Refining an antibody Fv against a Pseudomonas BetI-type repressor

The starting design is an antibody Fv modelled against a Pseudomonas BetI-type transcriptional repressor C-terminal domain-containing protein. Every structure and outcome here comes from computation, not from an assay.

Target: MGIEGFKATWQAQIPELSKRIKANWYRQLTAVSASPTPAAATEAALIAKGYLVGLLDAEAIDEPAASLLGGYLVHIEQDVMARLGSS

Starting design: VH: EVKLHQSGAELVNPGASVKISCKAPGYTSNNYTMEWVKQRPGHGLEWIGEIDFEDLETNYNEKFKDKATFTADTSSNTAYMQLSSLTSDDSAVYYCAKGSKMYWGQGTTVTVSS VL: DIELTQSPSSMYASLGERVTITCKASQDVYGYFNWFQQKPGKSPKTLIYHAKWLMDGVPSRFSGSGSGQDYSLIISSLEFEDMGIYYCLQTYSHPRTFGGGTKLELK

Computed backbone of the complex, before any changes:
């Protein structure tokens, strides 16, 4: 199970992506969001960025799609850092 | 450039059903969704739902789940929307649109008469 | 459902003017945002997808910007053929939802 709002949210976003890629991507986002420390969140975010670059280089996504997925990752990273900084 | 072709205008009686077709070009791969949209004068645009050509999975707007039924023939790149139990509220222009970019069809006018 | 509030509902502009149309979503939609144009009696035509990417064949005077909840369509120098109704659309979450439209008229 990944981030909440799975079918209604992720299916609308880039319906042209295969369901396997979407599942793997949400697993990456979950790892970032669930990080217990800022260092773990940074590490998880770097791994997720590497996954995106791999998808782009393999032509599984194009630049418009990569821009959207990357922007969403930045949002998730900012949210987790804010949560962790309040402790 | 993507050109979608929808079936022609329909004049139908209340309580009947109508089936609208939407055909994509023959070179089209199946890695897309076909979206269905309703437009009424004074009511704006409403998303009815979609069908995924890769696995024929459907997603309906809750407002339309008992009104619309989606099917597809992937060998002909044709999507279908059936509207059932028609009332005057169903009189509208219906569009198909392809994928996240929303390549729009030309529209199909449905008129429900008394 | 995500509500899109489009502004203005109508406007007048002169040829050559810079036109800006805005759309505000009731929650963040993270760039999952399209703009399309509809001329009277015609089907819609997508201009911008994923917030800022031009569809093929759309003149470069059109651009899109924004993030989070706030998105804009910009026409850098209005031409006569740009008259019509412009709509925003979010594709972040089902159900997909539309703005109320902006009617663009020559002064």
């Amino acid at each position: 199970m990944g981030i909440e709002g799975f079918k209604a949210t992720w299916q609308a976003q880039i319906p042209e992506l295969s369901k396997r890629i979407k599942a793997n991507w949400y697993r990456q986002l979950t790892a970032v969001s669930a990080s217990p420390t800022p260092a773990a969140a940074t590490e998880a975010a770097l791994i997720a960025k590497g996954y995106l670059v791999g998808l782009l280089d393999a032509e599984a996504i194009d630049e418009p799609a990569a821009s959207l997925l990357g922007g969403y990752l930045v949002h998730i990273e900012q949210d987790v850092m804010a949560r962790l900084g309040s402790s | 450039e993507v050109k979608l072709h929808q079936s022609g205008a329909e004049l139908v009686n209340p309580g009947a059903s109508v089936k609208i077709s939407c055909k994509a070009p023959g070179y089209t791969s199946n890695n897309y969704t076909m979206e269905w949209v309703k437009q009424r004068p004074g009511h704006g645009l409403e998303w009815i739902g979609e069908i995924d050509f890769e696995d024929l999975e459907t997603n309906y707007n809750e407002k339309f789940k008992d009104k619309a039924t989606f099917t597809a023939d992937t060998s002909s790149n044709t999507a279908y929307m059936q509207l059932s139990s028609l009332t005057s509220d169903d009189s509208a222009v219906y569009y198909c649109a392809k994928g996240s970019k929303m390549y729009w069809g030309q529209g199909t006018t449905v008129t429900v008469s008394s | 459902d995500i509500e899109l509030t489009q502004s203005p509902s109508s406007m007048y502009a002169s040829l050559g003017e810079r036109v800006t149309i805005t759309c505000k979503a009731s929650q963040d939609v993270y760039g999952y945002f399209n703009w399309f144009q509809q001329k009277p009696g015609k089907s819609p035509k997508t201009l911008i997808y994923h917030a800022k990417w031009l569809m093929d064949g759309v003149p470069s005077r059109f651009s899109g910007s924004g993030s989070g909840q706030d998105y804009s369509l910009i026409i850098s120098s209005l031409e006569f053929e740009d008259m019509g109704i412009y709509y925003c659309l979010q594709t972040y979450s089902h159900p997909r939802t539309f703005g109320g439209g902006t009617k663009l008229e020559l002064k």

Numbering runs sequentially along each chain. Binder residues are marked VH or VL; the rest belong to the target.

VH sits on a target loop: VH T33 touches P15, VH S100 hydrogen-bonds to E16, and VH D55 and VH E57 form salt bridges with K19. VL reaches the same loop and lays aromatic rings against helical residues from E63 to H75.

Problem: Is VL W53K/S93G predicted to be deleterious to binding?

Solution: Yes, severely. VL W53 rests against E63 and P64, while VL S93 only grazes T9 and A12. The variant has no reliable pose. Lysine could pair with E63 but may replace the ring's broad surface poorly; glycine could also be responsible.

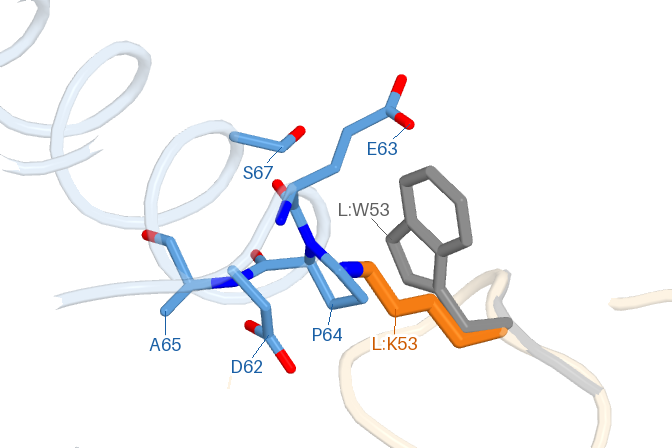
VL W53K overlaid on the earlier pose near E63 and P64, with the old side chain gray, the new orange and target residues blue. Only one of the repeated predictions is pictured each time, with dashes for its possible hydrogen bonds; the text follows the consensus of the predictions, so the two can differ.

Problem: Is VH S100Y with VL Y92F a tighter or looser predicted binder than the running best?

Solution: Far looser, with no dependable pose. VH S100 hydrogen-bonds to E16, and VL Y92 to Y72. Tyrosine may crowd the serine's site, and phenylalanine lacks a hydroxyl for Y72; either could explain it.

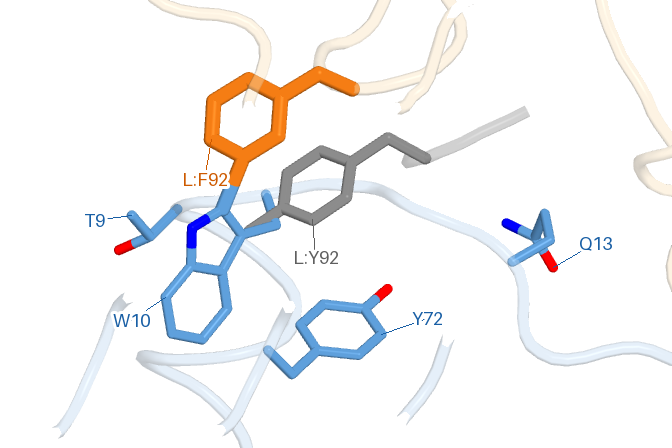
VL Y92F with target T9, Q13 and Y72.

Problem: Determine whether predicted binding rises after VL H50Y/T91S.

Solution: Yes, it rises, and both substitutions are kept. VL H50 touches L68, whereas tyrosine covers P64 and A65 too. VL S91 stays peripheral, and VL R96 loses its hydrogen bond to the A12 backbone. Broader nonpolar packing plausibly explains the gain, though the pair is tested together.

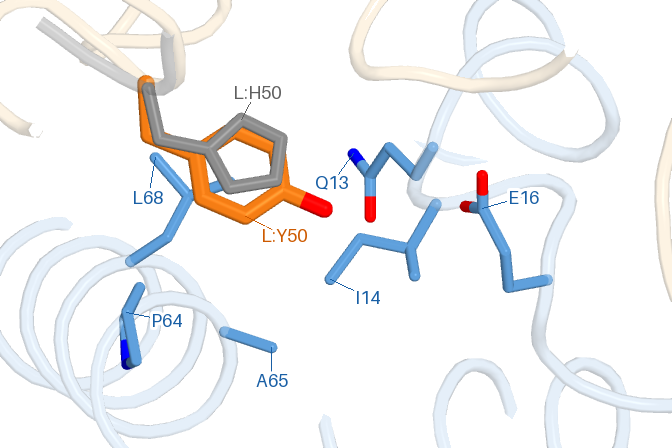
VL H50Y with target P64, A65 and L68.

Problem: What happens to predicted affinity when VH S100K and VL Y30H/W53M are introduced?

Solution: It falls sharply, and no trustworthy pose emerges. Three anchors change at once: VH S100 on E16, VL Y30 on Y72 and H75, and VL W53 on E63 and P64. Lysine complements E16 in charge but may be too long, and both VL replacements offer less surface.

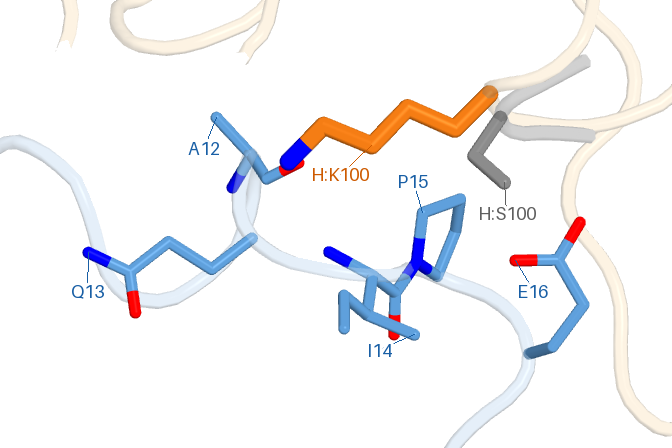
VH S100K overlaid on the earlier pose near P15 and E16.

Problem: VH N31R: good idea or bad idea for predicted binding?

Solution: Neither, really; it holds steady, so the running best stays. Arginine gives up asparagine's hydrogen bond to the E16 backbone and lies against E16 and S18. VL contacts with T9 and Q11 also lapse, so gains and losses may cancel.

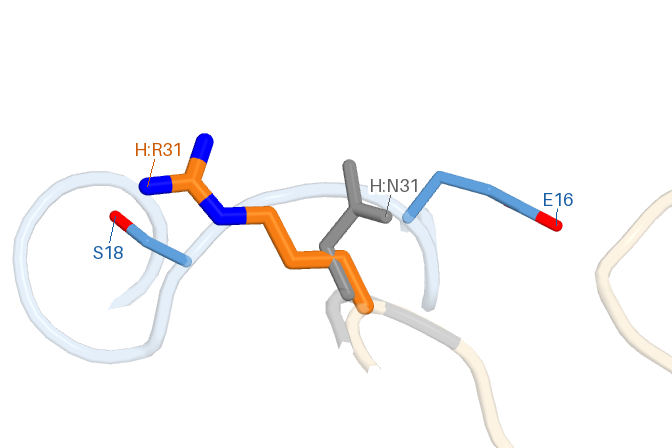
VH N31R with target E16 and S18.

Problem: Would you say VL Y49W/S93W/R96Q is predicted to improve on the running best?

Solution: No, it is a long step backward, without a credible pose. VL Y49 sits on P64, while VL S93 and VL R96 only brush the region around A12. The bulky tryptophans may not fit, but no single substitution can be blamed.

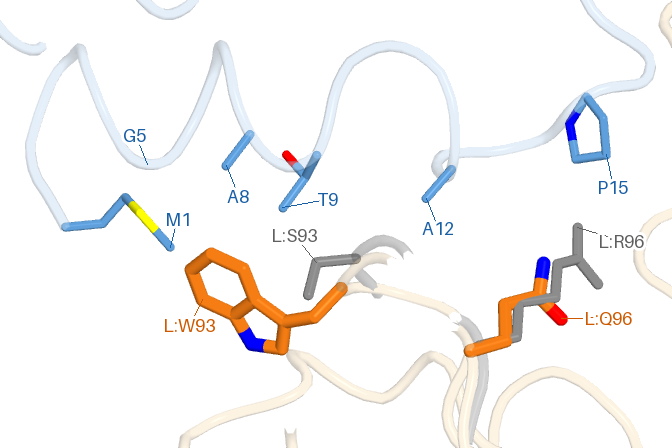
VL S93W/R96Q overlaid on the earlier pose near T9, A12 and P15.

Problem: Is VH N31R with VL H94S/R96Y deleterious to predicted binding?

Solution: No, it is advantageous, and all three are kept. VH R31 again trades a backbone hydrogen bond for contact with E16 and S18. VL 94 leaves Q11 and A12, and both new VL residues just skim W10. The pose shifts: VH E50 meets W10, VH D52 swaps K19 for K7, and VH E54 pairs with K22. Since VH N31R alone is neutral, the VL changes probably matter, perhaps by permitting this shift.

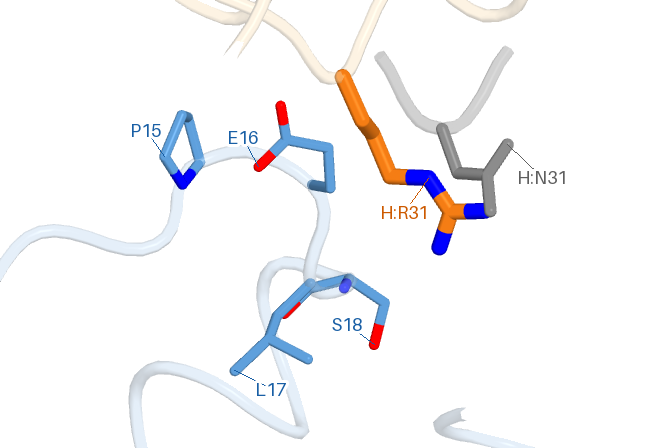
VH N31R with target E16 and S18.

Problem: Is the VH T33Q variant predicted to bind more tightly or more loosely?

Solution: More loosely. Threonine lies against P15, but the longer glutamine makes only glancing contacts. The pose moves, gaining salt bridges to K19 while losing those to K7 and K22 and the VH E50 contact with W10. A compact side chain seems to suit the proline.

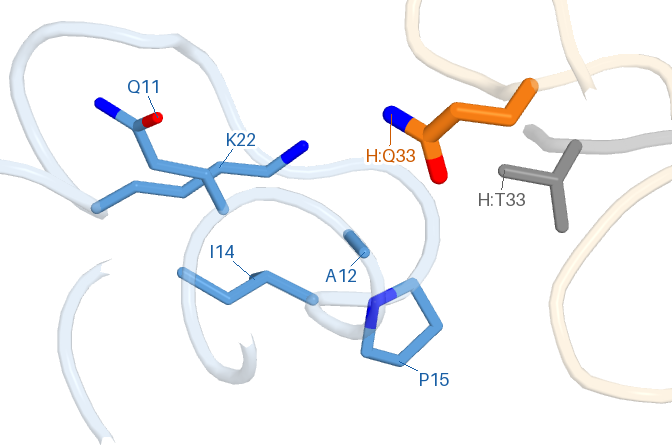
VH T33Q with target A12, I14, P15 and K22.

Problem: Determine whether VH E50V with VL Y50M raises predicted binding.

Solution: No, it falls steeply, leaving no reliable pose. VH E50 touches W10, and VL Y50 spans P64, A65 and L68. Flexible methionine may cover that patch less well than a ring, though valine's part is unresolved.

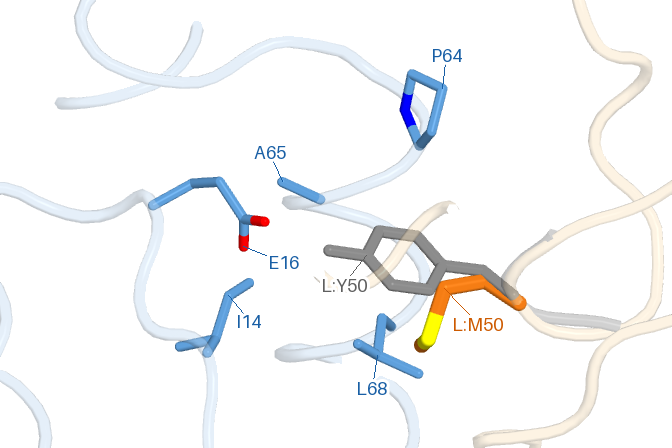
VL Y50M overlaid on the earlier pose near P64, A65 and L68.

Problem: What becomes of predicted affinity with VH T58N and VL Y30R/Y32W?

Solution: It plunges, and the pose becomes uncertain. VH T58 scarcely reaches W10, but VL Y30 hydrogen-bonds to H75, and VL Y32 to the A12 backbone while touching L68. Replacing these well-engaged tyrosines is the likelier cause.

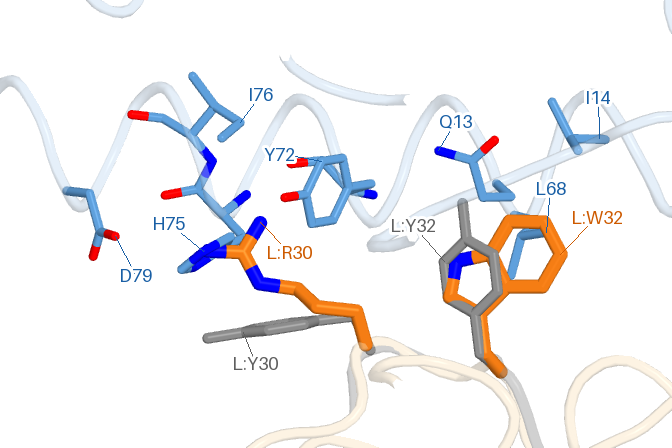
VL Y30R/Y32W overlaid on the earlier pose near L68, Y72 and H75.

Problem: Is VL Y50F a good idea or a bad one for predicted binding?

Solution: A bad one; it drops heavily, with no convincing pose. Only the hydroxyl is removed from the ring covering P64, A65 and L68. That group shows no hydrogen bond to the target, so the contacts do not explain the loss.

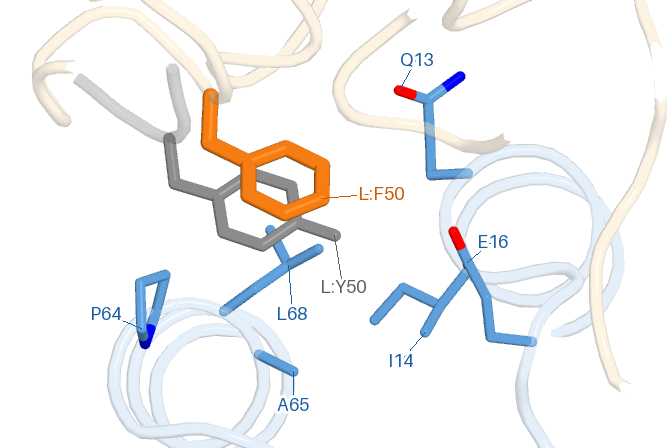
VL Y50F with target P64, A65 and L68.

Problem: Could you tell me whether VL Y50H is a predicted improvement on the running best?

Solution: No, it is far worse, lacking a dependable pose. In the starting design, histidine reaches L68 but not P64 or A65. The starting design nevertheless tolerates it, so the shifted interface may rely more on tyrosine.

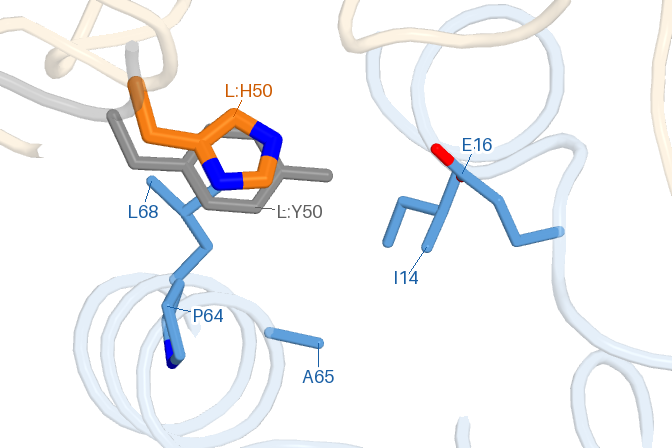
VL Y50H with target P64, A65 and L68.

Problem: Is VL Y49F expected to be deleterious to binding?

Solution: No, it is neutral, and is not kept. Either ring at this framework position rests on P64, suggesting that the hydroxyl is dispensable, although some VH contacts with W10 and K7 disappear.

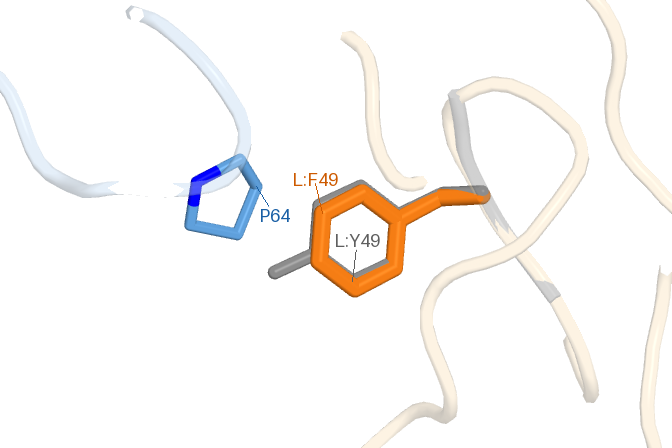
VL Y49F with target P64.

Problem: Relative to the running best, is VL Y50L predicted to be tighter or looser?

Solution: Much looser, with no settled pose. Leucine should suit the nonpolar P64, A65 and L68, but lacks tyrosine's reach. Together with the phenylalanine and histidine results, this suggests that neither hydrophobicity nor a ring alone suffices.

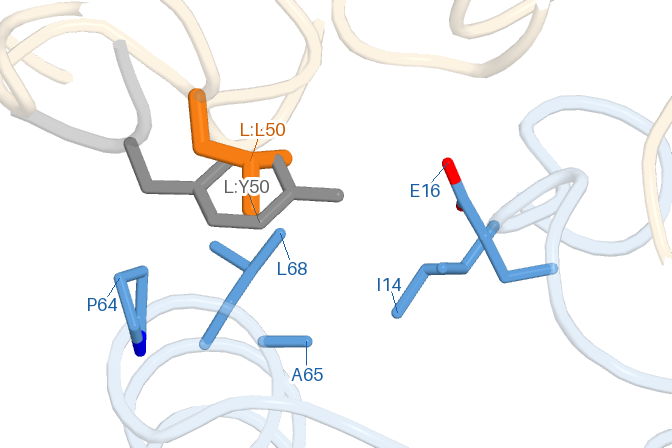
VL Y50L with target P64, A65 and L68.

Problem: Determine whether predicted binding rises after VH N59L with VL Y30G.

Solution: No, it falls a long way. Leucine does not maintain asparagine's contact with W10, and glycine abandons Y72 and H75, merely grazing L68. Salt bridges to K7 and K22 give way to one with K19. Both substitutions shed packing, so either may contribute.

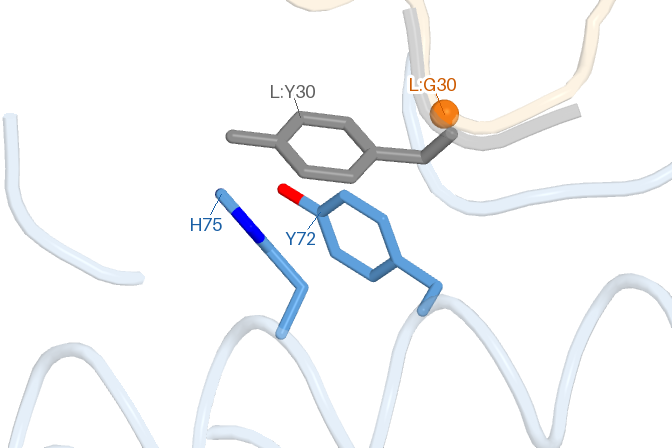
VL Y30G with target Y72 and H75.

Problem: What happens to predicted affinity when VH E50I is introduced?

Solution: It rises, and the substitution is kept. Glutamate touches W10, whereas isoleucine fits against both W10 and P15, plausibly because a hydrocarbon suits these rings better than a charge. Nearby, VH D52 moves from K7 to K22, and VH T33 gains contact with E16 as VH R31 loses it.

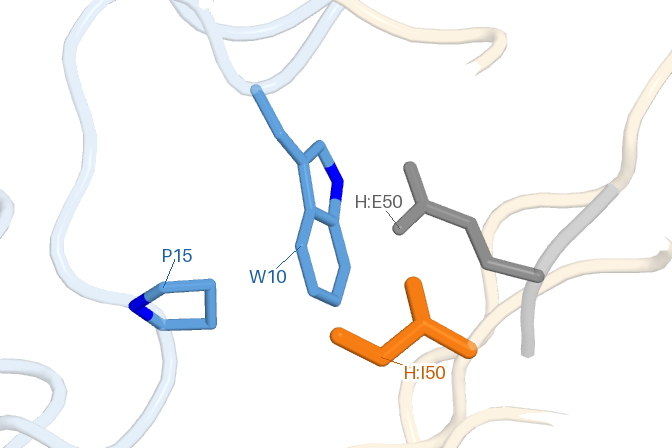
VH E50I with target W10 and P15.

The overall best design carries VH N31R/E50I and VL H50Y/T91S/H94S/R96Y. Its predicted binding is far better than the start's, and its interface is modelled with confidence.

Final design: VH: EVKLHQSGAELVNPGASVKISCKAPGYTSNRYTMEWVKQRPGHGLEWIGIIDFEDLETNYNEKFKDKATFTADTSSNTAYMQLSSLTSDDSAVYYCAKGSKMYWGQGTTVTVSS VL: DIELTQSPSSMYASLGERVTITCKASQDVYGYFNWFQQKPGKSPKTLIYYAKWLMDGVPSRFSGSGSGQDYSLIISSLEFEDMGIYYCLQSYSSPYTFGGGTKLELK

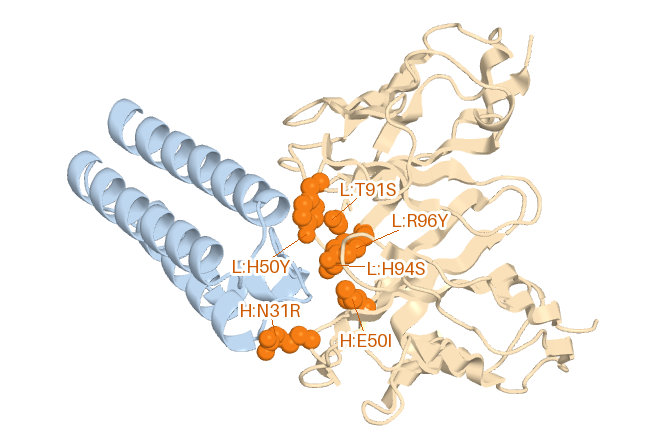
The final complex, with the target pale blue, the binder pale orange and side chains that differ from the start as orange spheres.

What does this target want? The predictions favor tyrosine at VL 50 over P64, A65 and L68, isoleucine at VH 50 against W10 and P15, and compact threonine at VH 33. Either tyrosine or phenylalanine serves at VL 49. Acidic VH D52 and VH D55 meet K22 and K19, and small serines at VL 93 and VL 94 lie along T9.

Less certainly, because they change only in combinations, the predictions favor retaining VL Y30, VL Y32, VL W53 and VL Y92 against the helical surface, VH N59 on W10 and VH S100 at E16. They argue against replacing VL Y50, even conservatively, lengthening VH T33 to glutamine, or exchanging several well-seated residues at once.